An exposed phenylalanine surrounded by lysines, small polar side chains and accessible backbone poses a mixed chemical problem: a binder must cover a greasy ring while satisfying the polar groups around it. Such a site lies on the target here, small ribosomal subunit protein bS6c.

Target sequence: MSTTIKYEMMILLTEEFNDNELKTWAFNYAKALRKLNASEISVISRGKRDLSYEIANQKRGNFIQISFSSIPKYIENFSSSLKFDSNVLRFLVLNKTNNVKKF

Starting antibody Fv: VH: QITLKESGPTLVKPTQTLTLTCTFSGFSLKTGVFSISWIRQPPGKALEWLALIRSTDTKNNNPSLKSRLTVTKDTSKNQVVLTMTNMDPVDTATYYCARVEYQPIFAYWGQGTLVTVSS VL: DIQMTQSPSSLSTSVGDRVTITCRASQGVGSGLAWYQQKPGKAPKLLIYEADTLLSGVASRFSGSGSGTDFTFTISSLQPEDVATYFCQQWGSTSLTFGQGTKLEIK

Folding the sequences together gives this model.
């Protein structure tokens, strides 16, 4: 039996995406997460922003936050898709477990 | 549109180093984002993924061949280069370069180049 | 590495017949599976990705299904131009692997 974990991913995408391409990208990856039985999927655009240093000769990028709940084995599958995606400049995965209450 | 073409020697002796070049048309390695893989197919056998290079200079090699493989880019020539050391007859294969769009699927392939390694 | 095993290794059938090819993964790959067609002397051609999504421009007689470890590729009505080798590819992990292929011929 696998424990469901809350994940938050911050994904930096090519500045070359227009709004329609960004929405299509986000929709395709949300669909991929549903096929992996992820739940509580939320996709939030954090906008196109200047980078503190150039990445792949790009000075700006589109920031997307994807939050979801899934079992750990499927995060590897999803991460593989991001690692090969030419439009993904960087991504960060956080395991968002709730803090234990202190007394 | 986007095209890829492999070039390099077709005959290599055992122990020699193979250098293959993938040349692109229809997009620029200098200004564009990319994710390029090298894949080989021995005659009559399954494809084998070799290595990946991305515009971010992120590289990933097949672990079974990692010590033998180097992938580099030359953006001024619009090329990606594969170097494979210590060639052996078992490395005889058709070598392809392929472009990945957004999932690890290969929608754009070069025509391939057969490399024969014979003693 | 995740091994991909295809069945059958070869198949000979008639124009108009339904063709079914299967791939089994040694470990679960979710929906991270694609199907390719390869004709002799040519590079592979992508037909289906994410197990069941038909690439734009690919004939509707091709379809895929499955998830986890068991996947099926179907040609609903075989045409003469479908003579080729078909194989699957997984991306359930960062080490990509391909099936050994199924050679499809017409009687």
């Amino acid at each position: 039996m696998s424990t469901t974990i809350k994940y938050e991913m911050m994904i930096l995408l090519t500045e070359e995406f227009n709004d329609n391409e960004l929405k299509t990208w986000a929709f395709n990856y949300a669909k991929a997460l549903r096929k992996l039985n992820a739940s509580e999927i939320s996709v939030i655009s954090r906008g196109k922003r200047d980078l503190s240093y150039e990445i792949a000769n790009q000075k700006r990028g589109n920031f997307i936050q994807i939050s979801f709940s899934s079992i750990p084995k499927y995060i590897e599958n999803f991460s593989s898709s991001l690692k090969f995606d030419s439009n993904v400049l960087r991504f960060l995965v956080l395991n968002k477990t709730n803090n234990v209450k202190k007394f | 549109q986007i095209t890829l073409k492999e070039s390099g020697p077709t005959l290599v002796k055992p122990t020699q180093t193979l250098t293959l070049t993938c040349t692109f048309s229809g997009f620029s390695l200098k200004t564009g984002v990319f994710s390029i893989s090298w894949i080989r197919q021995p005659p009559g056998k399954a494809l084998e993924w070799l290595a990946l290079i991305r515009s971010t200079d992120t590289k990933n090699n097949n672990p079974s061949l990692k010590s033998r493989l180097t992938v580099t880019k030359d953006t001024s020539k619009n090329q990606v280069v594969l170097t494979m050391t210590n060639m052996d007859p078992v490395d005889t294969a058709t070598y392809y370069c392929a472009r990945v769009e957004y999932q690890p699927i290969f929608a754009y392939w070069g025509q391939g180049t057969l490399v024969t390694v014979s003693s | 590495d995740i091994q991909m095993t295809q069945s059958p290794s070869s198949l000979s059938t008639s124009v108009g017949d339904r063709v079914t090819i299967t791939c089994r993964a040694s470990q679960g790959v979710g929906s991270g599976l694609a199907w390719y067609q390869q004709k002799p002397g040519k590079a592979p051609k992508l037909l289906i990705y994410e197990a069941d999504t038909l690439l734009s421009g690919v004939a509707s007689r091709f379809s895929g299904s499955g998830s986890g470890t068991d996947f099926t590729f179907t040609i609903s009505s075989l045409q003469p131009e479908d003579v080729a080798t078909y194989f699957c590819q997984q991306w359930g992990s960062t080490s990509l692997t391909f099936g050994q292929g199924t050679k499809l011929e017409i009687k």

Numbering runs sequentially along each chain. Binder residues are marked heavy or light, and all others belong to the target. Each mutant is compared with the parent sequence, meaning the best design so far. All structures and binding effects are computed, and would take experiments to confirm.

Does the heavy Ser35Asn mutant gain or lose affinity compared with the parent sequence?

It is predicted to lose affinity. In CDR-H1, the serine hydrogen bonds to the backbone of target Phe84 and rests against Ser86. The mutant cannot be placed reliably, but asparagine may be too long to make the same bond.

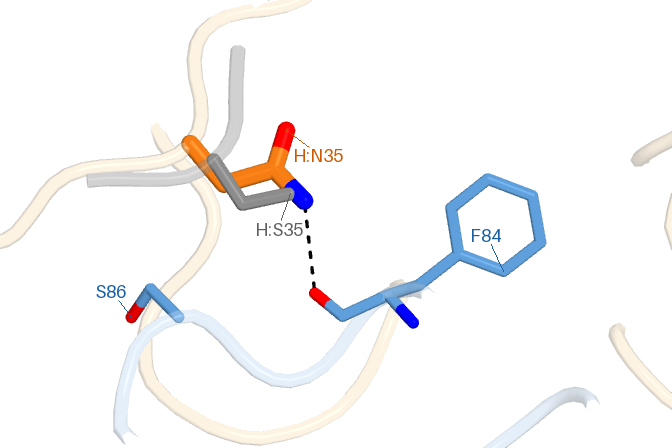
Heavy Ser35Asn beside target Phe84 and Ser86, with the old side chain gray, the new one orange and target residues blue. Only one of the repeated predictions is pictured each time, with dashes for its possible hydrogen bonds; the text follows the consensus of the predictions, so the two can differ.

How would you describe the impact of heavy Arg54Glu on binding?

Strongly negative, by prediction. This CDR-H2 arginine lies against target Lys83 and donates hydrogen bonds to the backbone of Lys83, Asp85 and Val88. No dependable pose emerges with glutamate, which cannot donate those bonds and would probably face carbonyl oxygens with a negative charge.

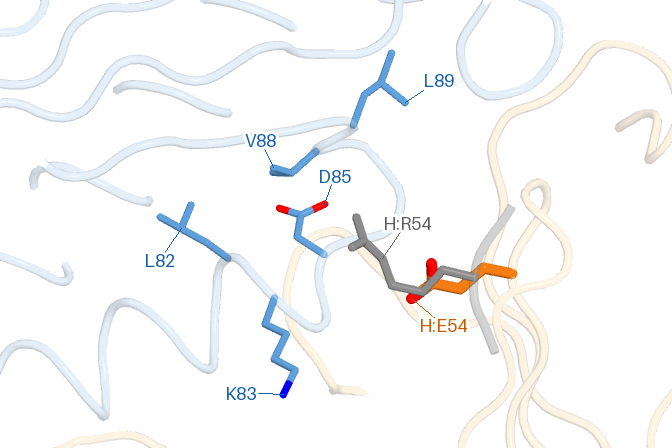
Heavy Arg54Glu with target Lys83, Asp85 and Val88.

What change in predicted affinity results from heavy Arg54Trp?

Predicted affinity falls, and the binding geometry becomes uncertain. Tryptophan has one donor on a rigid, bulky ring, so it is unlikely to reach all the backbone groups that arginine serves.

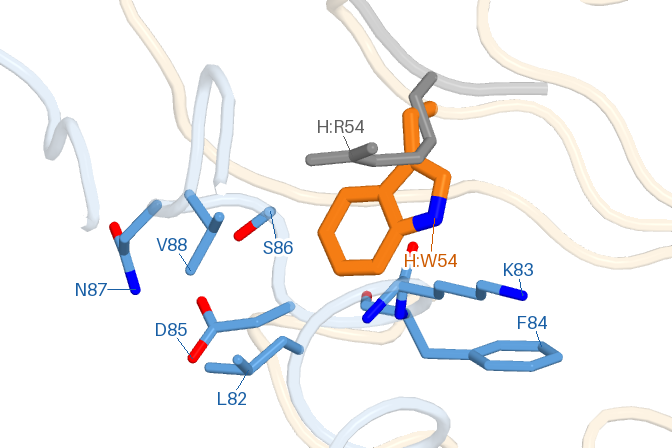
Heavy Arg54Trp laid onto the parent pose, near target Lys83, Asp85 and Val88.

Two colleagues disagree over whether heavy Pro104Met binds better or more poorly than the parent sequence. What is your opinion?

It is expected to bind more poorly. The CDR-H3 proline sits against target Ser81 and Phe84. The mutant has no trustworthy pose, though a long methionine could plausibly crowd this spot.

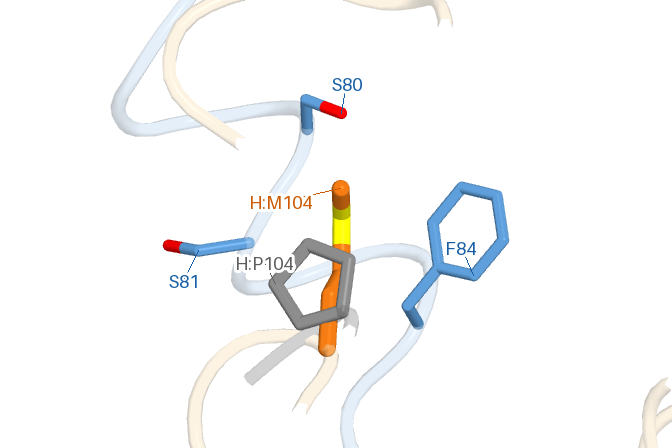
Heavy Pro104Met with target Ser80, Ser81 and Phe84.

Does heavy Ser55Ile gain or lose affinity for the target?

It loses predicted affinity. This CDR-H2 serine only grazes target Ala56, and the mutant's placement is unresolved, so the contacts do not explain the loss.

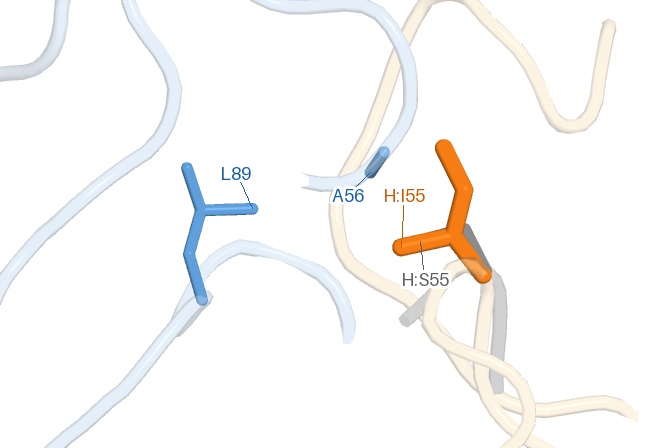
Heavy Ser55Ile laid onto the parent pose, near target Ala56 and Leu89.

What impact does heavy Asn60Phe have on binding?

Positive, according to the prediction. The CDR-H2 asparagine has no lasting contact with the target, whereas phenylalanine meets Phe84, probably shielding more of that ring from water. Heavy Val33 also reaches Gln58, and light Thr53 bonds to Lys31. In exchange, heavy Trp49 and heavy Val100 ease away from Phe84, and heavy Tyr102 loses its backbone bond to Tyr29. This mutant becomes the parent sequence.

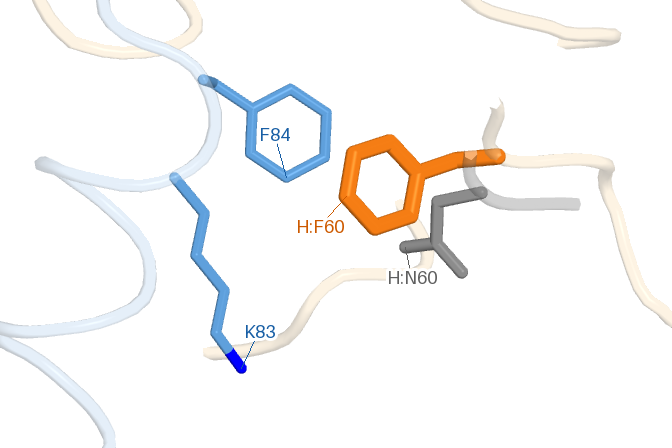
Heavy Asn60Phe with target Lys83 and Phe84.

How does predicted affinity respond to heavy Glu101Ala?

It holds steady. The CDR-H3 glutamate bonds to target Ser86 through its backbone, while alanine only brushes Phe84, Asp85 and Ser86. The acidic side chain appears to contribute little, and the parent sequence stays.

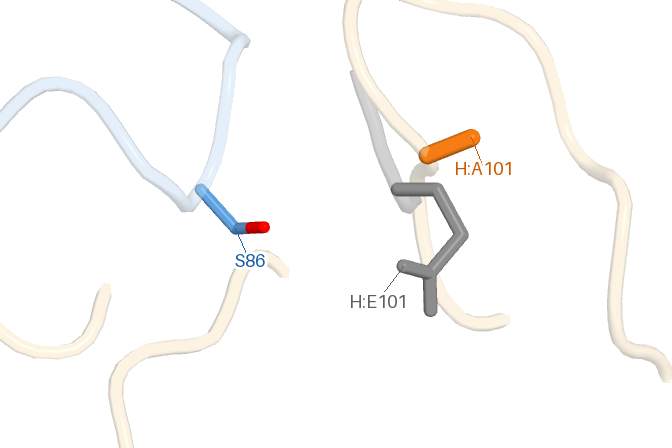
Heavy Glu101Ala with target Ser86.

A colleague asks whether heavy Val33Asn binds more strongly or more poorly than the parent sequence. What would you say?

Far more poorly, as modelled. The CDR-H1 valine nestles among target Thr14, Gln58 and Ser86, and the mutant finds no reliable pose. Those neighbours are polar, but they seem to present carbon surfaces that suit a compact nonpolar group better than an amide.

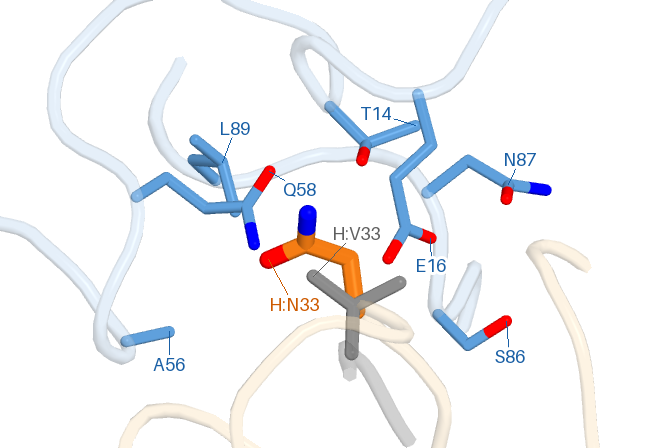
Heavy Val33Asn laid onto the parent pose, near target Thr14, Gln58 and Ser86.

Is affinity gained or lost with heavy Val100Leu?

Neither; predicted affinity is conserved. In the parent sequence this CDR-H3 valine skims target Phe84 and Ser86, while the longer leucine presses against Phe84. Heavy Pro104 gains contact with Ser81, and backbone bonds form from heavy Tyr102 to Tyr29 and from light Ser93 to Ser80. Extra contacts need not bring a net benefit, and the swap is not kept.

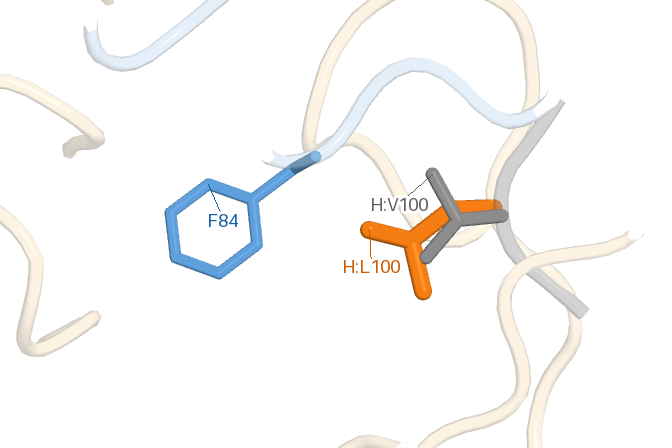
Heavy Val100Leu with target Phe84.

How would you describe the effect of light Ser31Asp on binding?

Strongly negative, in the computed result. The CDR-L1 serine lies against target Lys35, so an acid might seem attractive, yet the mutant has no well-defined pose. Perhaps a carboxylate here sheds water without reaching a good salt-bridge geometry, or is repelled by light Glu50 and light Asp52, which attend the same lysine.

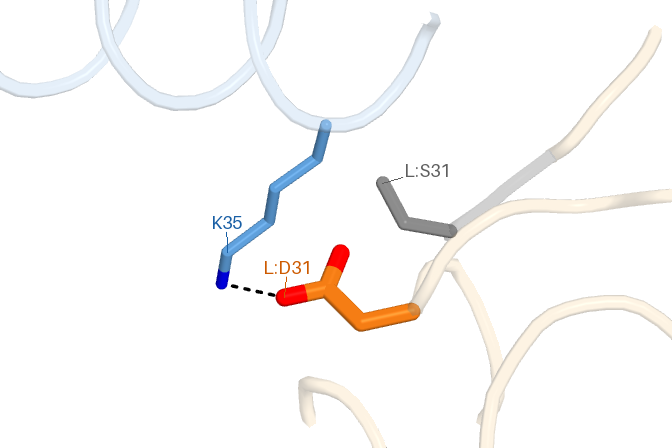
Light Ser31Asp with target Lys35.

What happens to predicted affinity with heavy Leu52Trp?

It falls. The CDR-H2 leucine contacts target Phe84, and tryptophan touches both Phe84 and Lys83. Although heavy Pro104 gains contact with Ser81, heavy Phe60 loses its hold on Phe84, suggesting that the larger ring displaces a useful neighbour.

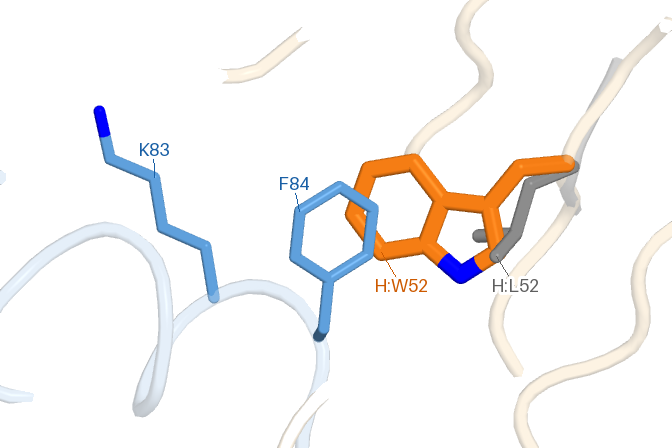
Heavy Leu52Trp with target Lys83 and Phe84.

Is it true, as a colleague thinks, that heavy Lys30Ser binds more poorly than the parent sequence?

No, predicted binding is comparable. Either residue at this CDR-H1 position bonds to target Asn57 through its backbone, which probably makes the side chain unimportant. Heavy Pro104 picks up contact with Ser81, but the parent sequence is retained.

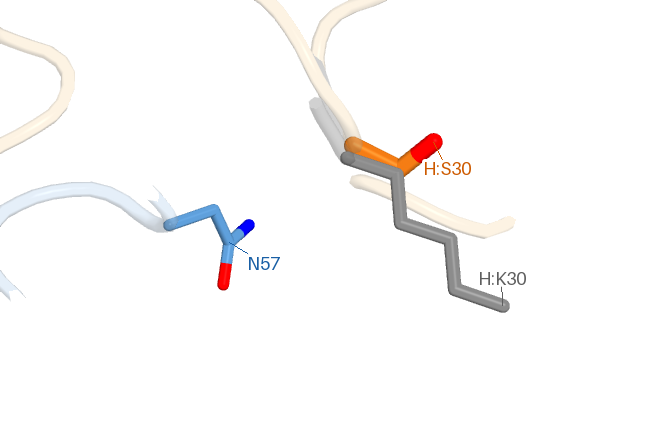
Heavy Lys30Ser with target Asn57.

Does the light Gly28Ala mutant gain or lose affinity?

Neither, by prediction. Both residues sit in CDR-L1 at the fringe of the interface, scarcely reaching target Asn77. Target Ser81 trades a hydrogen bond with light Trp91 for contact with heavy Pro104, and the swap is not carried forward.

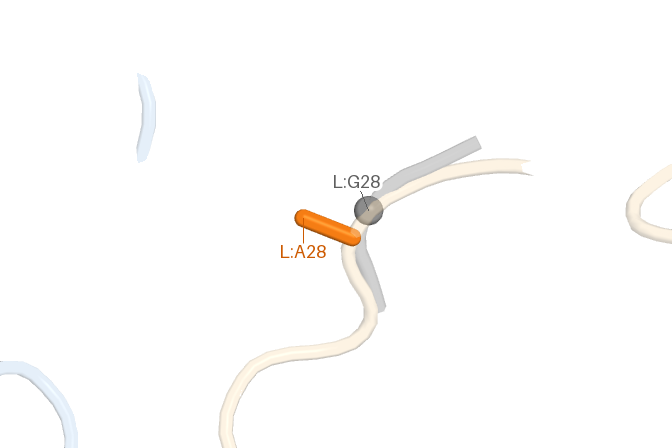
Light Gly28Ala, with no target residue near enough to draw.

What is the impact of heavy Arg54Lys on binding?

Positive, as computed. Lysine keeps arginine's hydrogen bonds to the backbone of target Lys83, Asp85 and Val88, and still lies along Lys83. Elsewhere, heavy Trp49 meets Phe84, heavy Pro104 meets Ser81, and the light Val29 backbone bonds to Asn77. Taken with the glutamate and tryptophan mutants, this suggests that the site needs a flexible cationic donor, and that the slimmer one lets its neighbours settle closer. This mutant becomes the parent sequence.

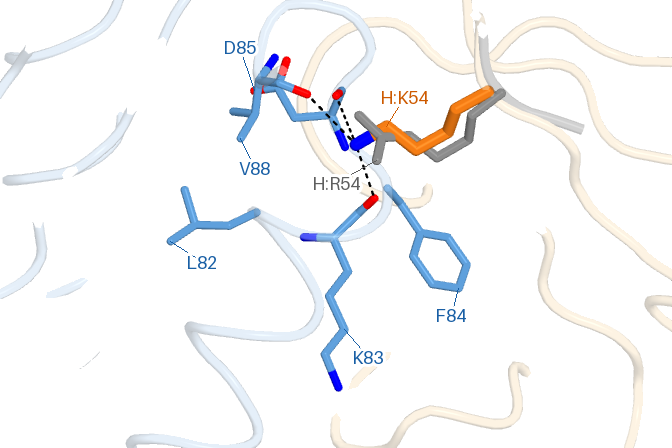
Heavy Arg54Lys with target Lys83, Asp85 and Val88.

What change in predicted affinity follows from heavy Pro104Gly?

Predicted affinity rises sharply. Proline rests on target Ser81 and Phe84, whereas glycine hardly reaches Phe84, so the benefit probably arises nearby. Heavy Gln103 now lies against Tyr29 and Ser81, and the heavy Thr31 backbone bonds to Gln58. Lost are the contact of heavy Trp49 with Phe84, a bond between the backbones of heavy Glu101 and Ser86, and the light Val29 bond to Asn77. Since methionine fares worse here, added room or backbone freedom may be what lets CDR-H3 fit better. The swap joins the parent sequence.

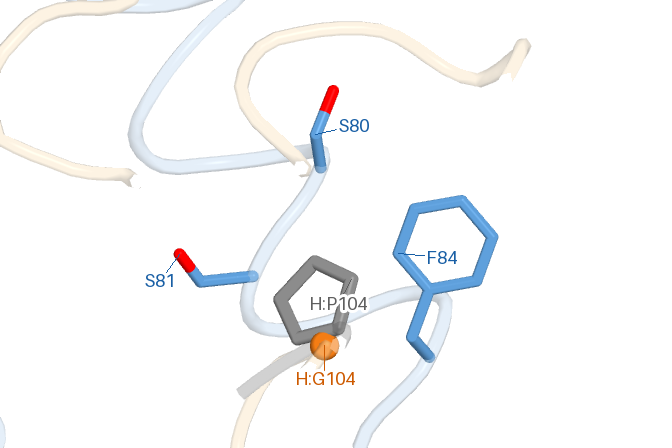
Heavy Pro104Gly with target Ser80, Ser81 and Phe84.

A colleague would value your opinion: does light Val29Ile bind better or more poorly than the parent sequence?

It is predicted to bind more poorly. Both CDR-L1 residues make only glancing contact with target Asn77, so the effect looks indirect. Light Gly30 loses its backbone bond to Asn77, and heavy Tyr102 leaves Asn28 and Tyr29 for Trp25. The extra carbon may shift the surrounding loops.

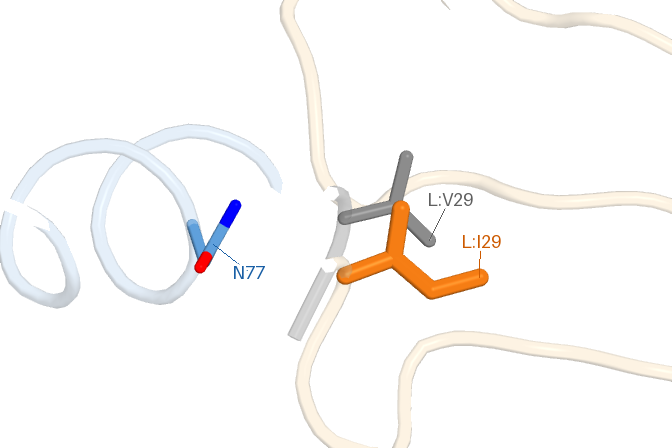
Light Val29Ile with target Asn77.

Does light Asp52Gly gain or lose affinity for the target?

It is expected to lose affinity. The CDR-L2 aspartate forms a salt bridge with target Lys35, while glycine makes no persistent contact. Light Glu50 also stops resting against Lys35, and light Gly30 loses its bond to Asn77. The charge pair probably helps anchor the light chain.

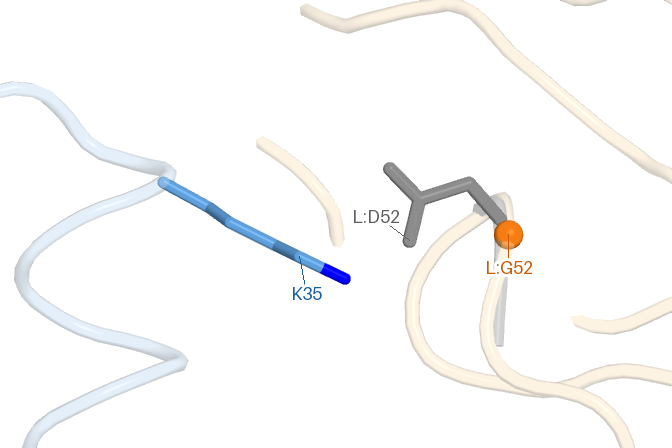
Light Asp52Gly with target Lys35.

The best design overall is heavy Arg54Lys/Asn60Phe/Pro104Gly. It is predicted to bind far better than the starting Fv, and its interface is modelled with confidence.

Final sequence: VH: QITLKESGPTLVKPTQTLTLTCTFSGFSLKTGVFSISWIRQPPGKALEWLALIKSTDTKFNNPSLKSRLTVTKDTSKNQVVLTMTNMDPVDTATYYCARVEYQGIFAYWGQGTLVTVSS VL: DIQMTQSPSSLSTSVGDRVTITCRASQGVGSGLAWYQQKPGKAPKLLIYEADTLLSGVASRFSGSGSGTDFTFTISSLQPEDVATYFCQQWGSTSLTFGQGTKLEIK

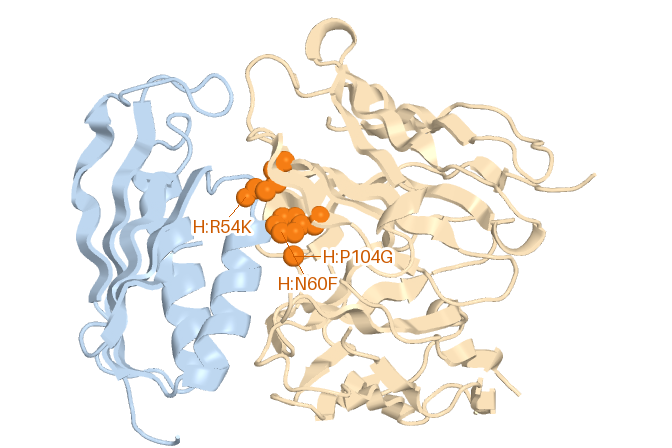
The final complex, with the target pale blue, the binder pale orange and the changes at heavy Arg54Lys/Asn60Phe/Pro104Gly as orange spheres.

For this target, the predictions favor a nonpolar enclosure around Phe84, built from heavy Leu52, heavy Phe60, heavy Val100, light Trp91 and light Leu96. They favor a flexible cation at heavy 54, preferably lysine, for the backbone of target Lys83, Asp85 and Val88. Nearby, they prefer a small hydroxyl at heavy 35, a compact nonpolar group at heavy 33 and glycine at heavy 104. Target Lys35 is best served by an acid at light 52 with a neutral serine at light 31.

Heavy 30, heavy 100, heavy 101 and light 28 tolerate the swaps tried. The predictions argue against added bulk at heavy 35, 52, 54, 55 and 104 or at light 29, and most strongly against an amide at heavy 33 or an acid at heavy 54 or light 31.